A tryptophan sits among arginines and glutamates on the β-strands of this target, a single-stranded DNA-binding protein from Pricia. The binder was a nanobody, numbered here sequentially along its chain rather than by an antibody scheme. Every structure and outcome below came from computation, with nothing measured in an assay.

Target sequence: MNAIKNRVQLIGNLGQDPEIVTLESGSKLARFSLATSDYYKNVKGEKVEDTQWHNIVAWGKTAEIVESYLTKGKQVAVEGKLIHRSYENTEGEKKYTTEIRCNELLMLGK

Starting nanobody: EVQLVESGGGVVQPGGSLRLSCVASRITVSDQAMAWYRQTPGNQRDWLATIFRDGATYYADSVKGRFTVSRDNAKNTVYLQMNSLRPEDTALYYCRDGKYDYWGQGTLVTVSS

This is the structural model for those sequences.
């Protein structure tokens, strides 16, 4: 794999418990949101928190780890690839999303 | 008790289309992942498609581009639109919820020439 062509690393906290779907033979598909927070000063000099939400998707063994160990609020490091996709929402509108397909996951803290 | 009721199966020629419905009661289809599976005799159920709580959709490679999962929250219903049907798509089709793991009874799709 060409490590720098498409690589994302994030450290953040889960916003909700992961959603898990069981595939054949017990294999898993998992999806969760990850919050990353940063602090900066605005144009008035006030300290503000900037929180970004990232959609994380995991397949197979990585998804099993997500199912077994990750819950709302857990801090994790994620390494993976950016994926840009489209889908239709419940109202028939075409939506575009960026998600990270998780390759590696490291639980941080308690 | 949660119930999932599939319908819309039938006999169709190759290249045809069908839309399956999964009507839920006592759960809300938009509160958790909902998924479609199919089963041929003597085999395990194969995962086909999932729609997650936020509306994101995922498909098995065998159906990507031909099948589309969607839902109608007002009718508490999940759909599977099946296009370009092939004889190997002949199966009993099930929906499943991703939180409580209830299954429907299935609806039969037969693709024959």
């Amino acid at each position: 794999m060409n490590a720098i062509k498409n690589r994302v690393q994030l450290i953040g906290n889960l916003g909700q418990d992961p959603e898990i779907v069981t595939l054949e033979s017990g294999s898993k598909l998992a999806r969760f949101s990850l919050a990353t927070s940063d602090y900066y000063k605005n144009v008035k000099g006030e300290k503000v928190e900037d929180t970004q939400w990232h959609n994380i998707v995991a397949w197979g063994k990585t998804a099993e780890i997500v199912e077994s160990y990750l819950t709302k609020g857990k801090q994790v490091a994620v390494e993976g690839k950016l994926i840009h996709r489209s889908y239709e929402n419940t109202e028939g509108e075409k939506k575009y999303t960026t998600e990270i397909r998780c390759n590696e996951l490291l639980m941080l803290g308690k | 008790e949660v119930q999932l009721v599939e319908s819309g199966g039938g006999v169709v020629q190759p290249g045809g289309s069908l839309r399956l419905s999964c009507v839920a009661s006592r759960i809300t289809v938009s509160d958790q992942a909902m998924a479609w599976y199919r089963q041929t005799p003597g085999n395990q159920r194969d995962w086909l498609a999932t729609i997650f709580r936020d509306g994101a959709t995922y498909y098995a490679d065998s159906v990507k581009g031909r099948f589309t999962v969607s839902r109608d929250n007002a009718k508490n219903t999940v759909y599977l639109q099946m296009n370009s049907l092939r004889p190997e798509d002949t199966a009993l089709y099930y929906c499943r919820d991703g939180k409580y793991d209830y299954w429907g009874q299935g609806t039969l799709v037969t693709v024959s020439s």

In the starting model, the binder's CDR2 made most of the contacts. Its F52 lay against target E19, V21, L29 and R31, while its Y58 reached that tryptophan, W59. Each mutant was built on the running best and compared with it.

The A56->V + G98->N variant showed better predicted binding. In CDR2, alanine had only grazed the target, whereas the larger valine rested against target R31 and Y87. In CDR3, asparagine added a hydrogen bond to the backbone of target I20, though binder Y58 lost its bond to target R31. Either mutation could explain the gain, and both were carried forward.

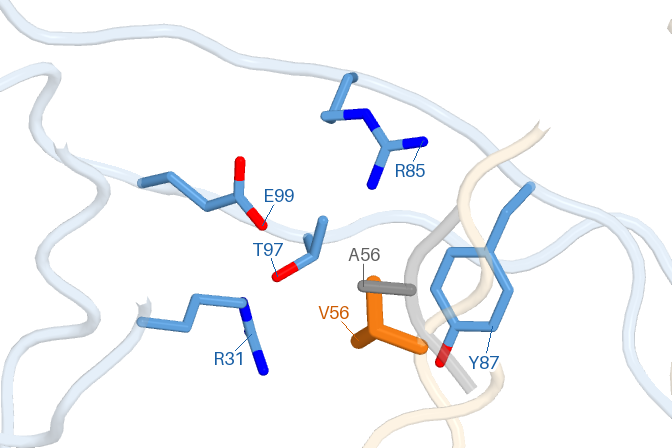
A56->V near target R31, R85 and Y87, with the old side chain gray, the new one orange and target residues blue. In every panel, a dashed line is a polar contact in that particular model; the discussion ignores those that don't recur across predictions.

The complex bearing D54->Y + Y58->W was predicted to be far looser, with no reliable pose. In CDR2, D54 had formed a salt bridge with target R31, and Y58 had contacted target L29, W59 and R85 while hydrogen-bonding to E99. The mutations removed both the charge and the hydroxyl suited to those polar contacts.

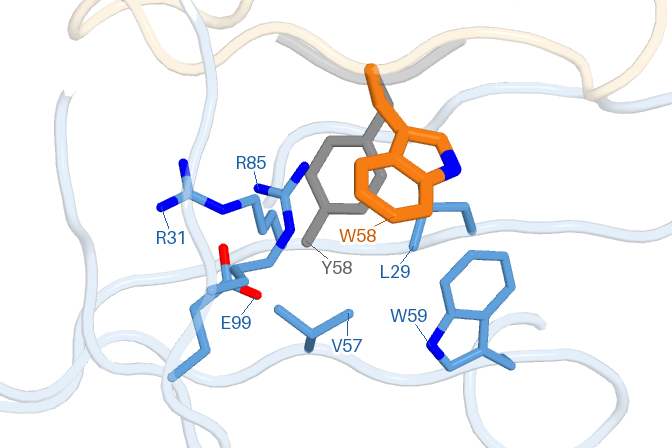
Y58->W laid onto the earlier pose, near target W59, R85 and E99.

With F52->D + Y58->D in place, the binder plausibly bound far worse, according to the model. No convincing complex emerged. Both rings had covered nonpolar surface, including target V21, L29 and W59, and short, charged aspartates probably made poor substitutes near target E19 and E99.

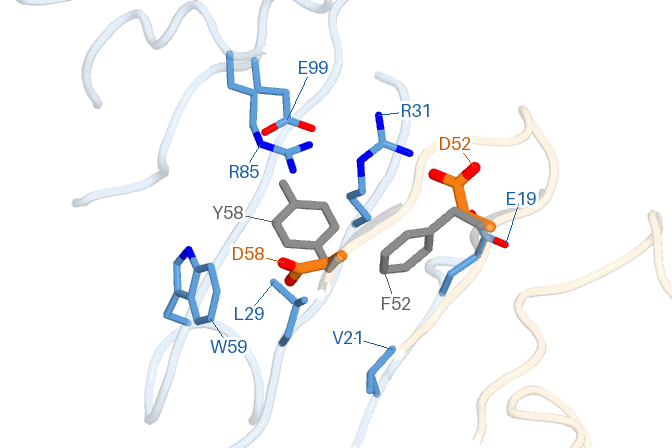
F52->D + Y58->D laid onto the earlier pose, near target V21, L29 and W59.

The T50->E + Y58->H variant showed much poorer predicted binding and could not be placed reliably. T50, in CDR2, had touched target V21, an unpromising neighbor for a charge. Histidine kept a ring at binder position 58 but may have been too short to reach target E99.

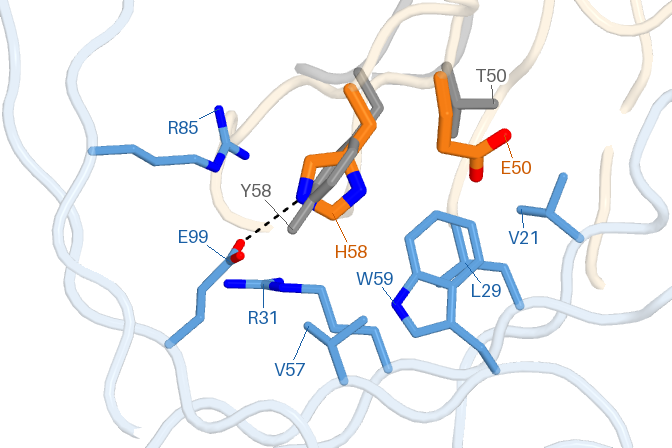
T50->E + Y58->H near target V21, W59 and E99.

The complex bearing V56->A + Y58->W was likely far looser in the prediction, and its geometry was uncertain. This mutant gave up the valine that met target R31 and Y87, and again traded tyrosine for a bulkier ring. Their separate costs remained unknown.

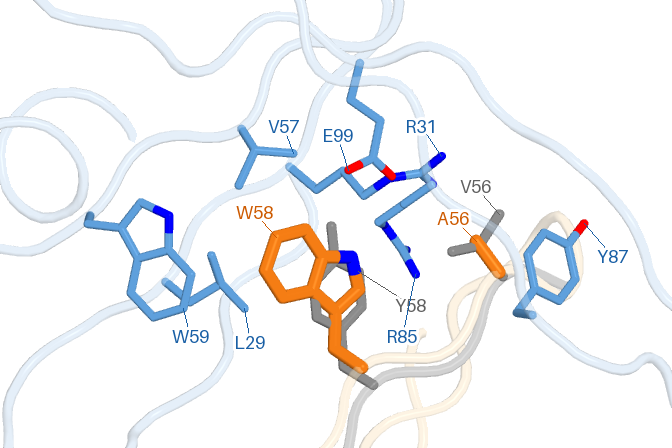
V56->A + Y58->W near target R31, W59 and Y87.

With Q32->Y + F52->W in place, the binder was expected to bind far better. Glutamine in CDR1 had only brushed target E19, but tyrosine lay against it and hydrogen-bonded to the target backbone at P18 and I20. Tryptophan kept the phenylalanine's partners, perhaps covering them more fully. Meanwhile, binder N98 exchanged its hydrogen bond for contact with target V21. Both mutations were kept, without either earning sole credit.

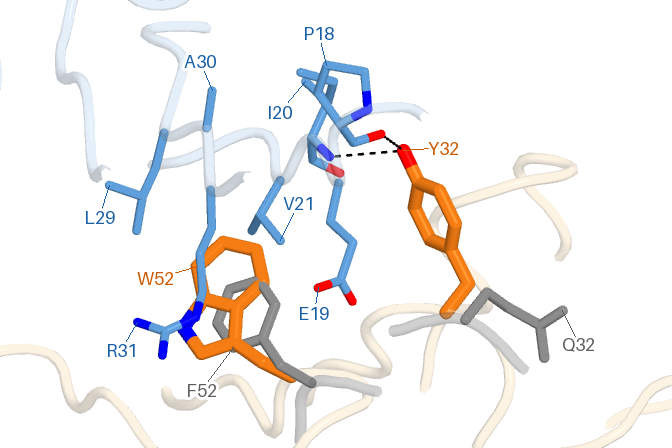
Q32->Y + F52->W near target P18, E19, I20 and V21.

The K99->R variant showed better predicted binding and became the running best. Neither side chain at this CDR3 position touched the target steadily, and binder Y32 lost its bond to target P18. The contacts did not explain the gain.

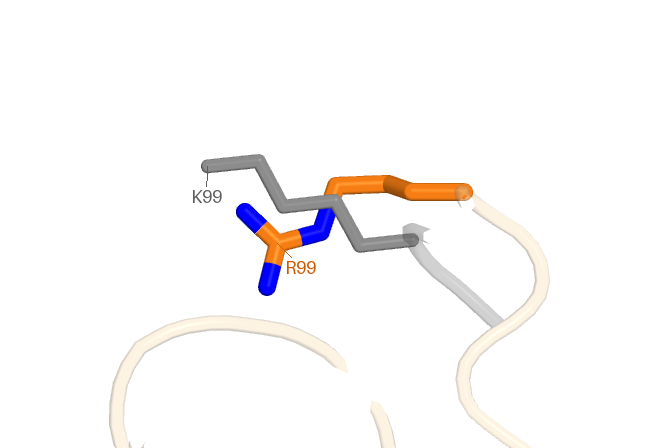
K99->R, with no target residue close enough to be drawn.

The complex bearing V56->H + N98->M was predicted to be much looser. Histidine retained valine's contacts with target R31, Y87 and T97 and added hydrogen bonds to R31 and T97. Methionine still touched target V21, and binder Y32 regained its bond to target P18. Nothing here accounted for the loss, a reminder that extra hydrogen bonds need not improve a design.

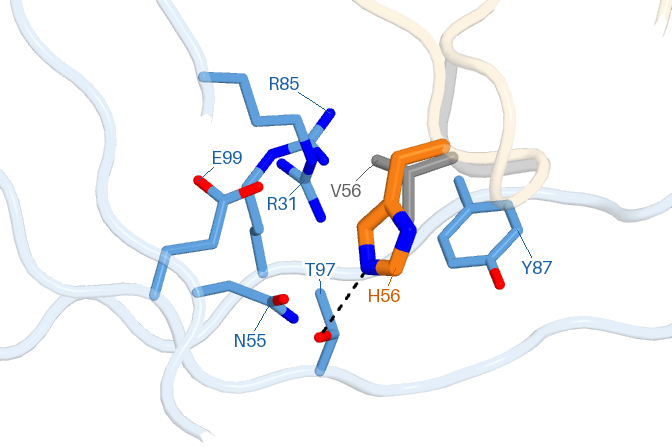
V56->H near target R31, Y87 and T97.

With A35->L + T57->Y in place, the binder plausibly bound far worse, and the model settled on no pose. A35, in CDR1, had only skimmed target V21, while T57, in CDR2, had bonded to target R85 through its own backbone. Tyrosine could in principle keep that bond, so added bulk at either position may have been the trouble.

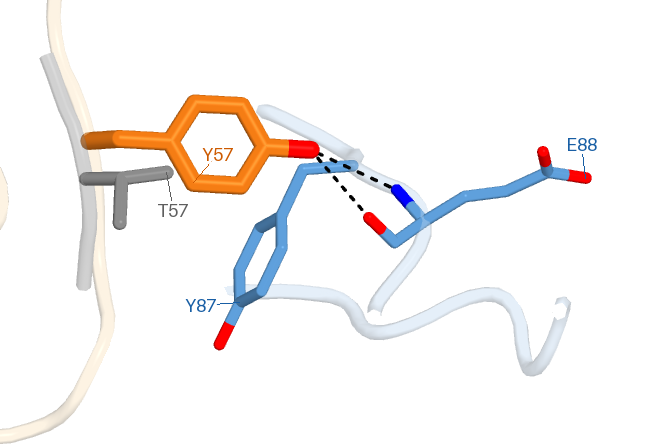
T57->Y near target Y87 and E88.

The R53->Y + D54->S variant showed much poorer predicted binding, without a dependable pose. R53, in CDR2, had formed a salt bridge with target E19 and hydrogen bonds to Q16 and the D17 backbone. With D54 also replaced, the binder lacked the charges that had paired with target E19 and R31.

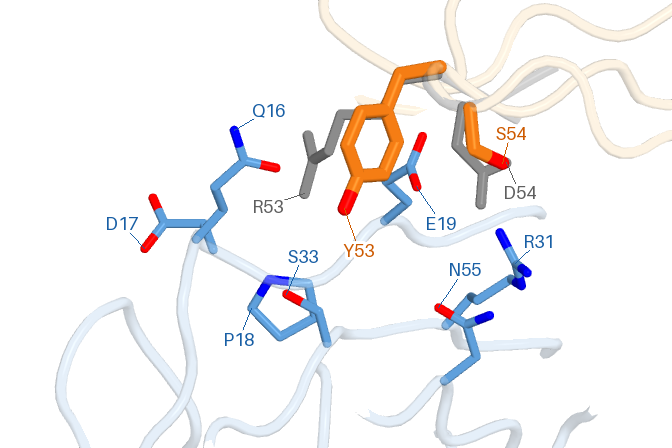
R53->Y + D54->S laid onto the earlier pose, near target Q16, E19 and R31.

The complex bearing W52->R + D54->R was computed to be far looser, with no trustworthy arrangement. The binder lost its broad ring over target V21 and L29 along with its salt bridge to target R31. Both new arginines would have stood near R31, where like charges probably repelled.

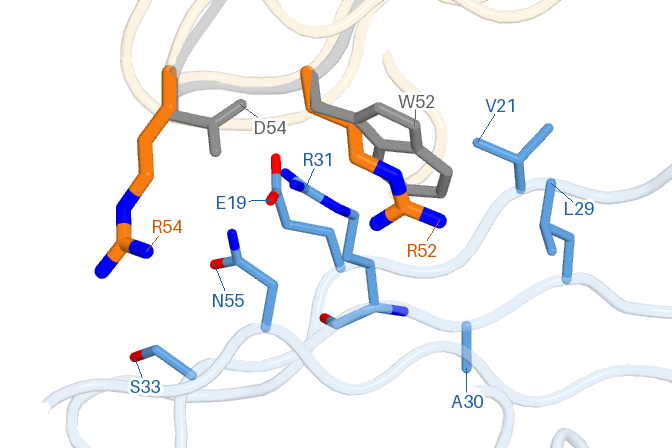
W52->R + D54->R laid onto the earlier pose, near target V21, L29 and R31.

With R53->L in place, the binder was expected to bind far worse. Leucine still touched target E19 but made neither the salt bridge nor the hydrogen bonds, and binder A33 lost its packing against E19. This single mutation suggested that arginine's charged, hydrogen-bonding tip mattered.

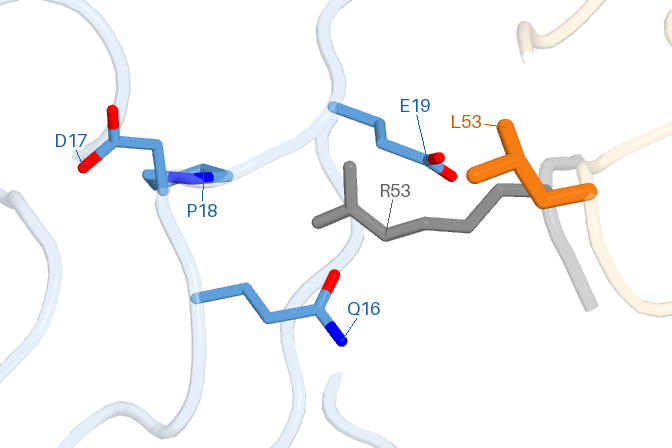
R53->L near target Q16, D17 and E19.

The A35->W variant showed much poorer predicted binding and yielded no credible complex. Alanine's slight contact with target V21 might have looked like room to grow. Taken with the earlier leucine mutant, this result instead suggested a space too tight for a large side chain.

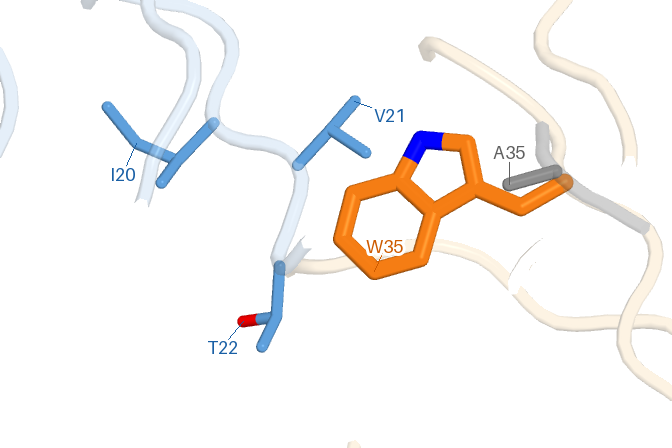
A35->W near target I20, V21 and T22.

The complex bearing A33->R + N98->I was likely far looser in the prediction, which gave no firm pose. A33, in CDR1, had nestled against target E19 and bonded to it through its own backbone. Arginine offered a complementary charge but may not have fitted, and isoleucine, replacing the asparagine beside target V21, could also have contributed.

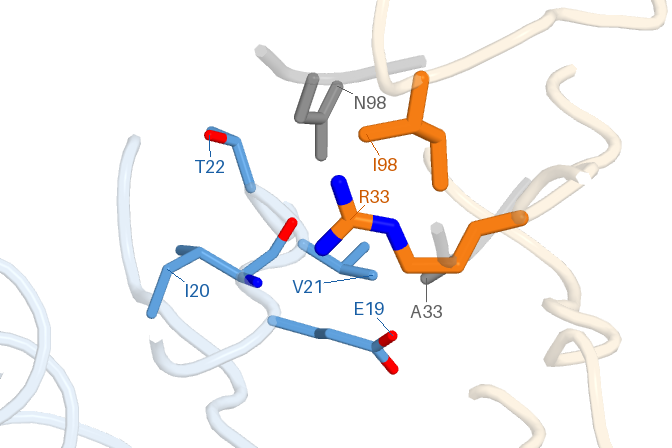
A33->R + N98->I near target E19 and V21.

With D54->Y in place, the binder plausibly bound far worse, as the model could no longer position it. Previously tested only with a second mutation, this change was damaging by itself. Loss of the salt bridge to target R31 was a likely cause, consistent with the serine and arginine mutants.

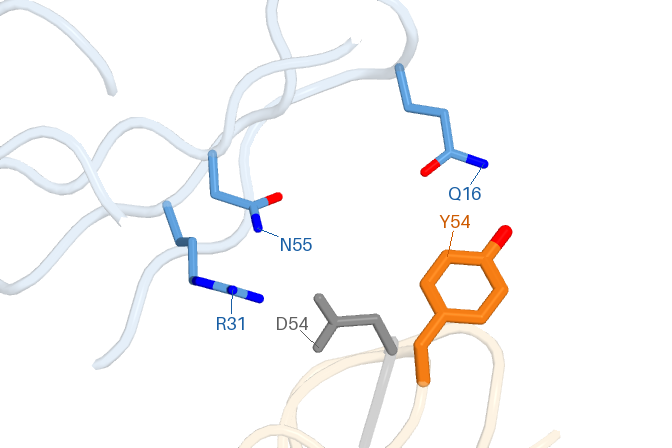
D54->Y laid onto the earlier pose, near target Q16, R31 and N55.

The T50->S + Y58->P variant showed much poorer predicted binding, with no well-defined pose. Serine lacked the threonine methyl that could meet target V21. Proline could neither span target L29, W59 and R85 nor bond to E99, and may have distorted the binder's backbone.

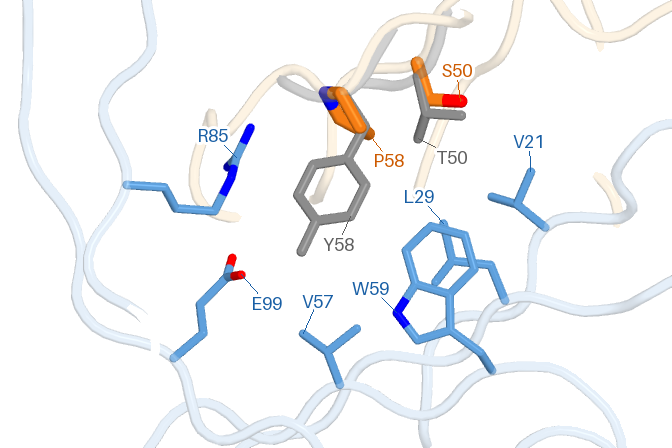
T50->S + Y58->P laid onto the earlier pose, near target V21, W59 and E99.

The complex bearing N98->G was predicted to be far looser. Restoring the original glycine removed the contact with target V21 and left only a glancing one with I20. Binder Y32 also lost its packing on target E19 and its bond to the I20 backbone, suggesting that asparagine helped seat the neighboring CDR1.

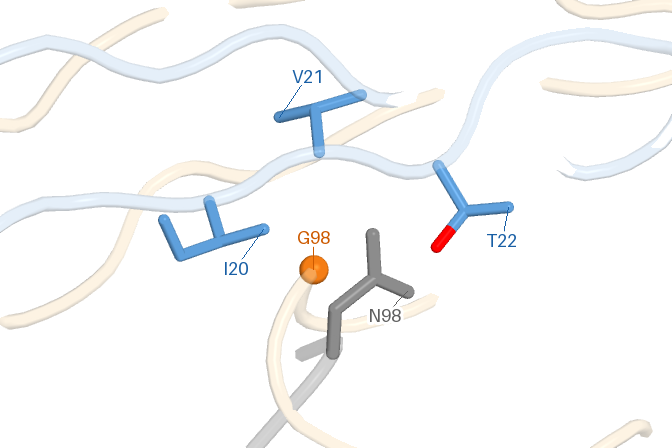
N98->G near target I20, V21 and T22.

With I51->L + R53->K in place, the binder was expected to bind far worse. CDR2 position 51 made no lasting target contact with either side chain. Lysine kept only the hydrogen bond to target Q16, while binder Y32 and A33 lost their bonds to the target. Positive charge alone seemed insufficient, although the leucine may have shared the blame.

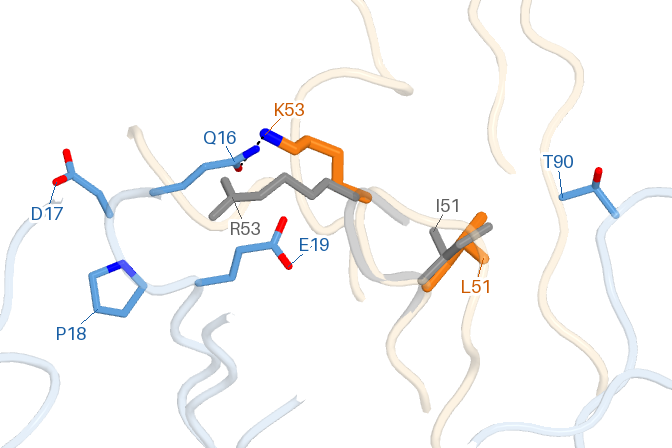
I51->L + R53->K near target Q16, D17 and E19.

The Y58->R variant showed much poorer predicted binding and had no reliable pose. Arginine might have paired with target E99, but it removed the ring lying against L29 and W59 and brought positive charge close to R85. Like the paired mutants at this position, it suggested a need for tyrosine's particular shape and hydroxyl.

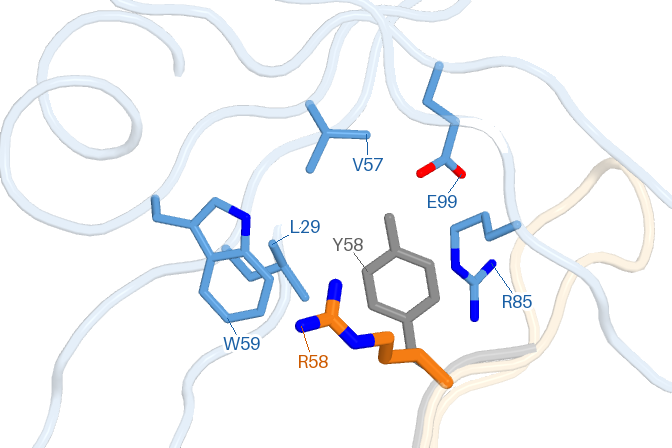
Y58->R laid onto the earlier pose, near target W59, R85 and E99.

The best design overall carried Q32->Y + F52->W + A56->V + G98->N + K99->R. It was predicted to bind far better than the starting nanobody, with a confidently modelled interface.

Final nanobody: EVQLVESGGGVVQPGGSLRLSCVASRITVSDYAMAWYRQTPGNQRDWLATIWRDGVTYYADSVKGRFTVSRDNAKNTVYLQMNSLRPEDTALYYCRDNRYDYWGQGTLVTVSS

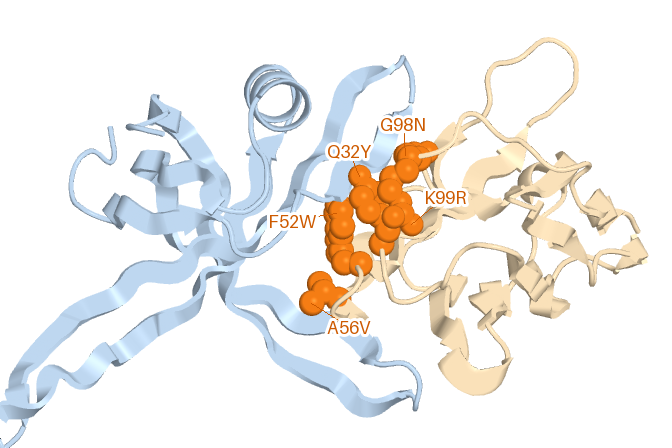
The whole final complex, with the target pale blue, the binder pale orange and side chains that differ from the start as orange spheres.

For this target, the predictions favor a binder whose CDR2 combines aromatic packing with matched charges. They favor tryptophan at binder position 52, over target V21 and L29, and tyrosine at 58, against target W59 and bonded to E99. Between them, arginine at 53 pairs with target E19 and aspartate at 54 with target R31, while a compact valine at 56 meets target Y87.

Along the target's strand from E19 to T22, the models favor the binder's Y32 and N98, with small side chains at 33, 35 and 50, and retain the bond from framework Y37 to the T22 backbone. Binder R99 is also preferred, for no evident reason. They argue against replacing binder R53, D54 or Y58, returning position 98 to glycine, or adding bulk at 35. More tentatively, since these changes came in pairs, they also discourage charge at binder positions 33, 50 and 52.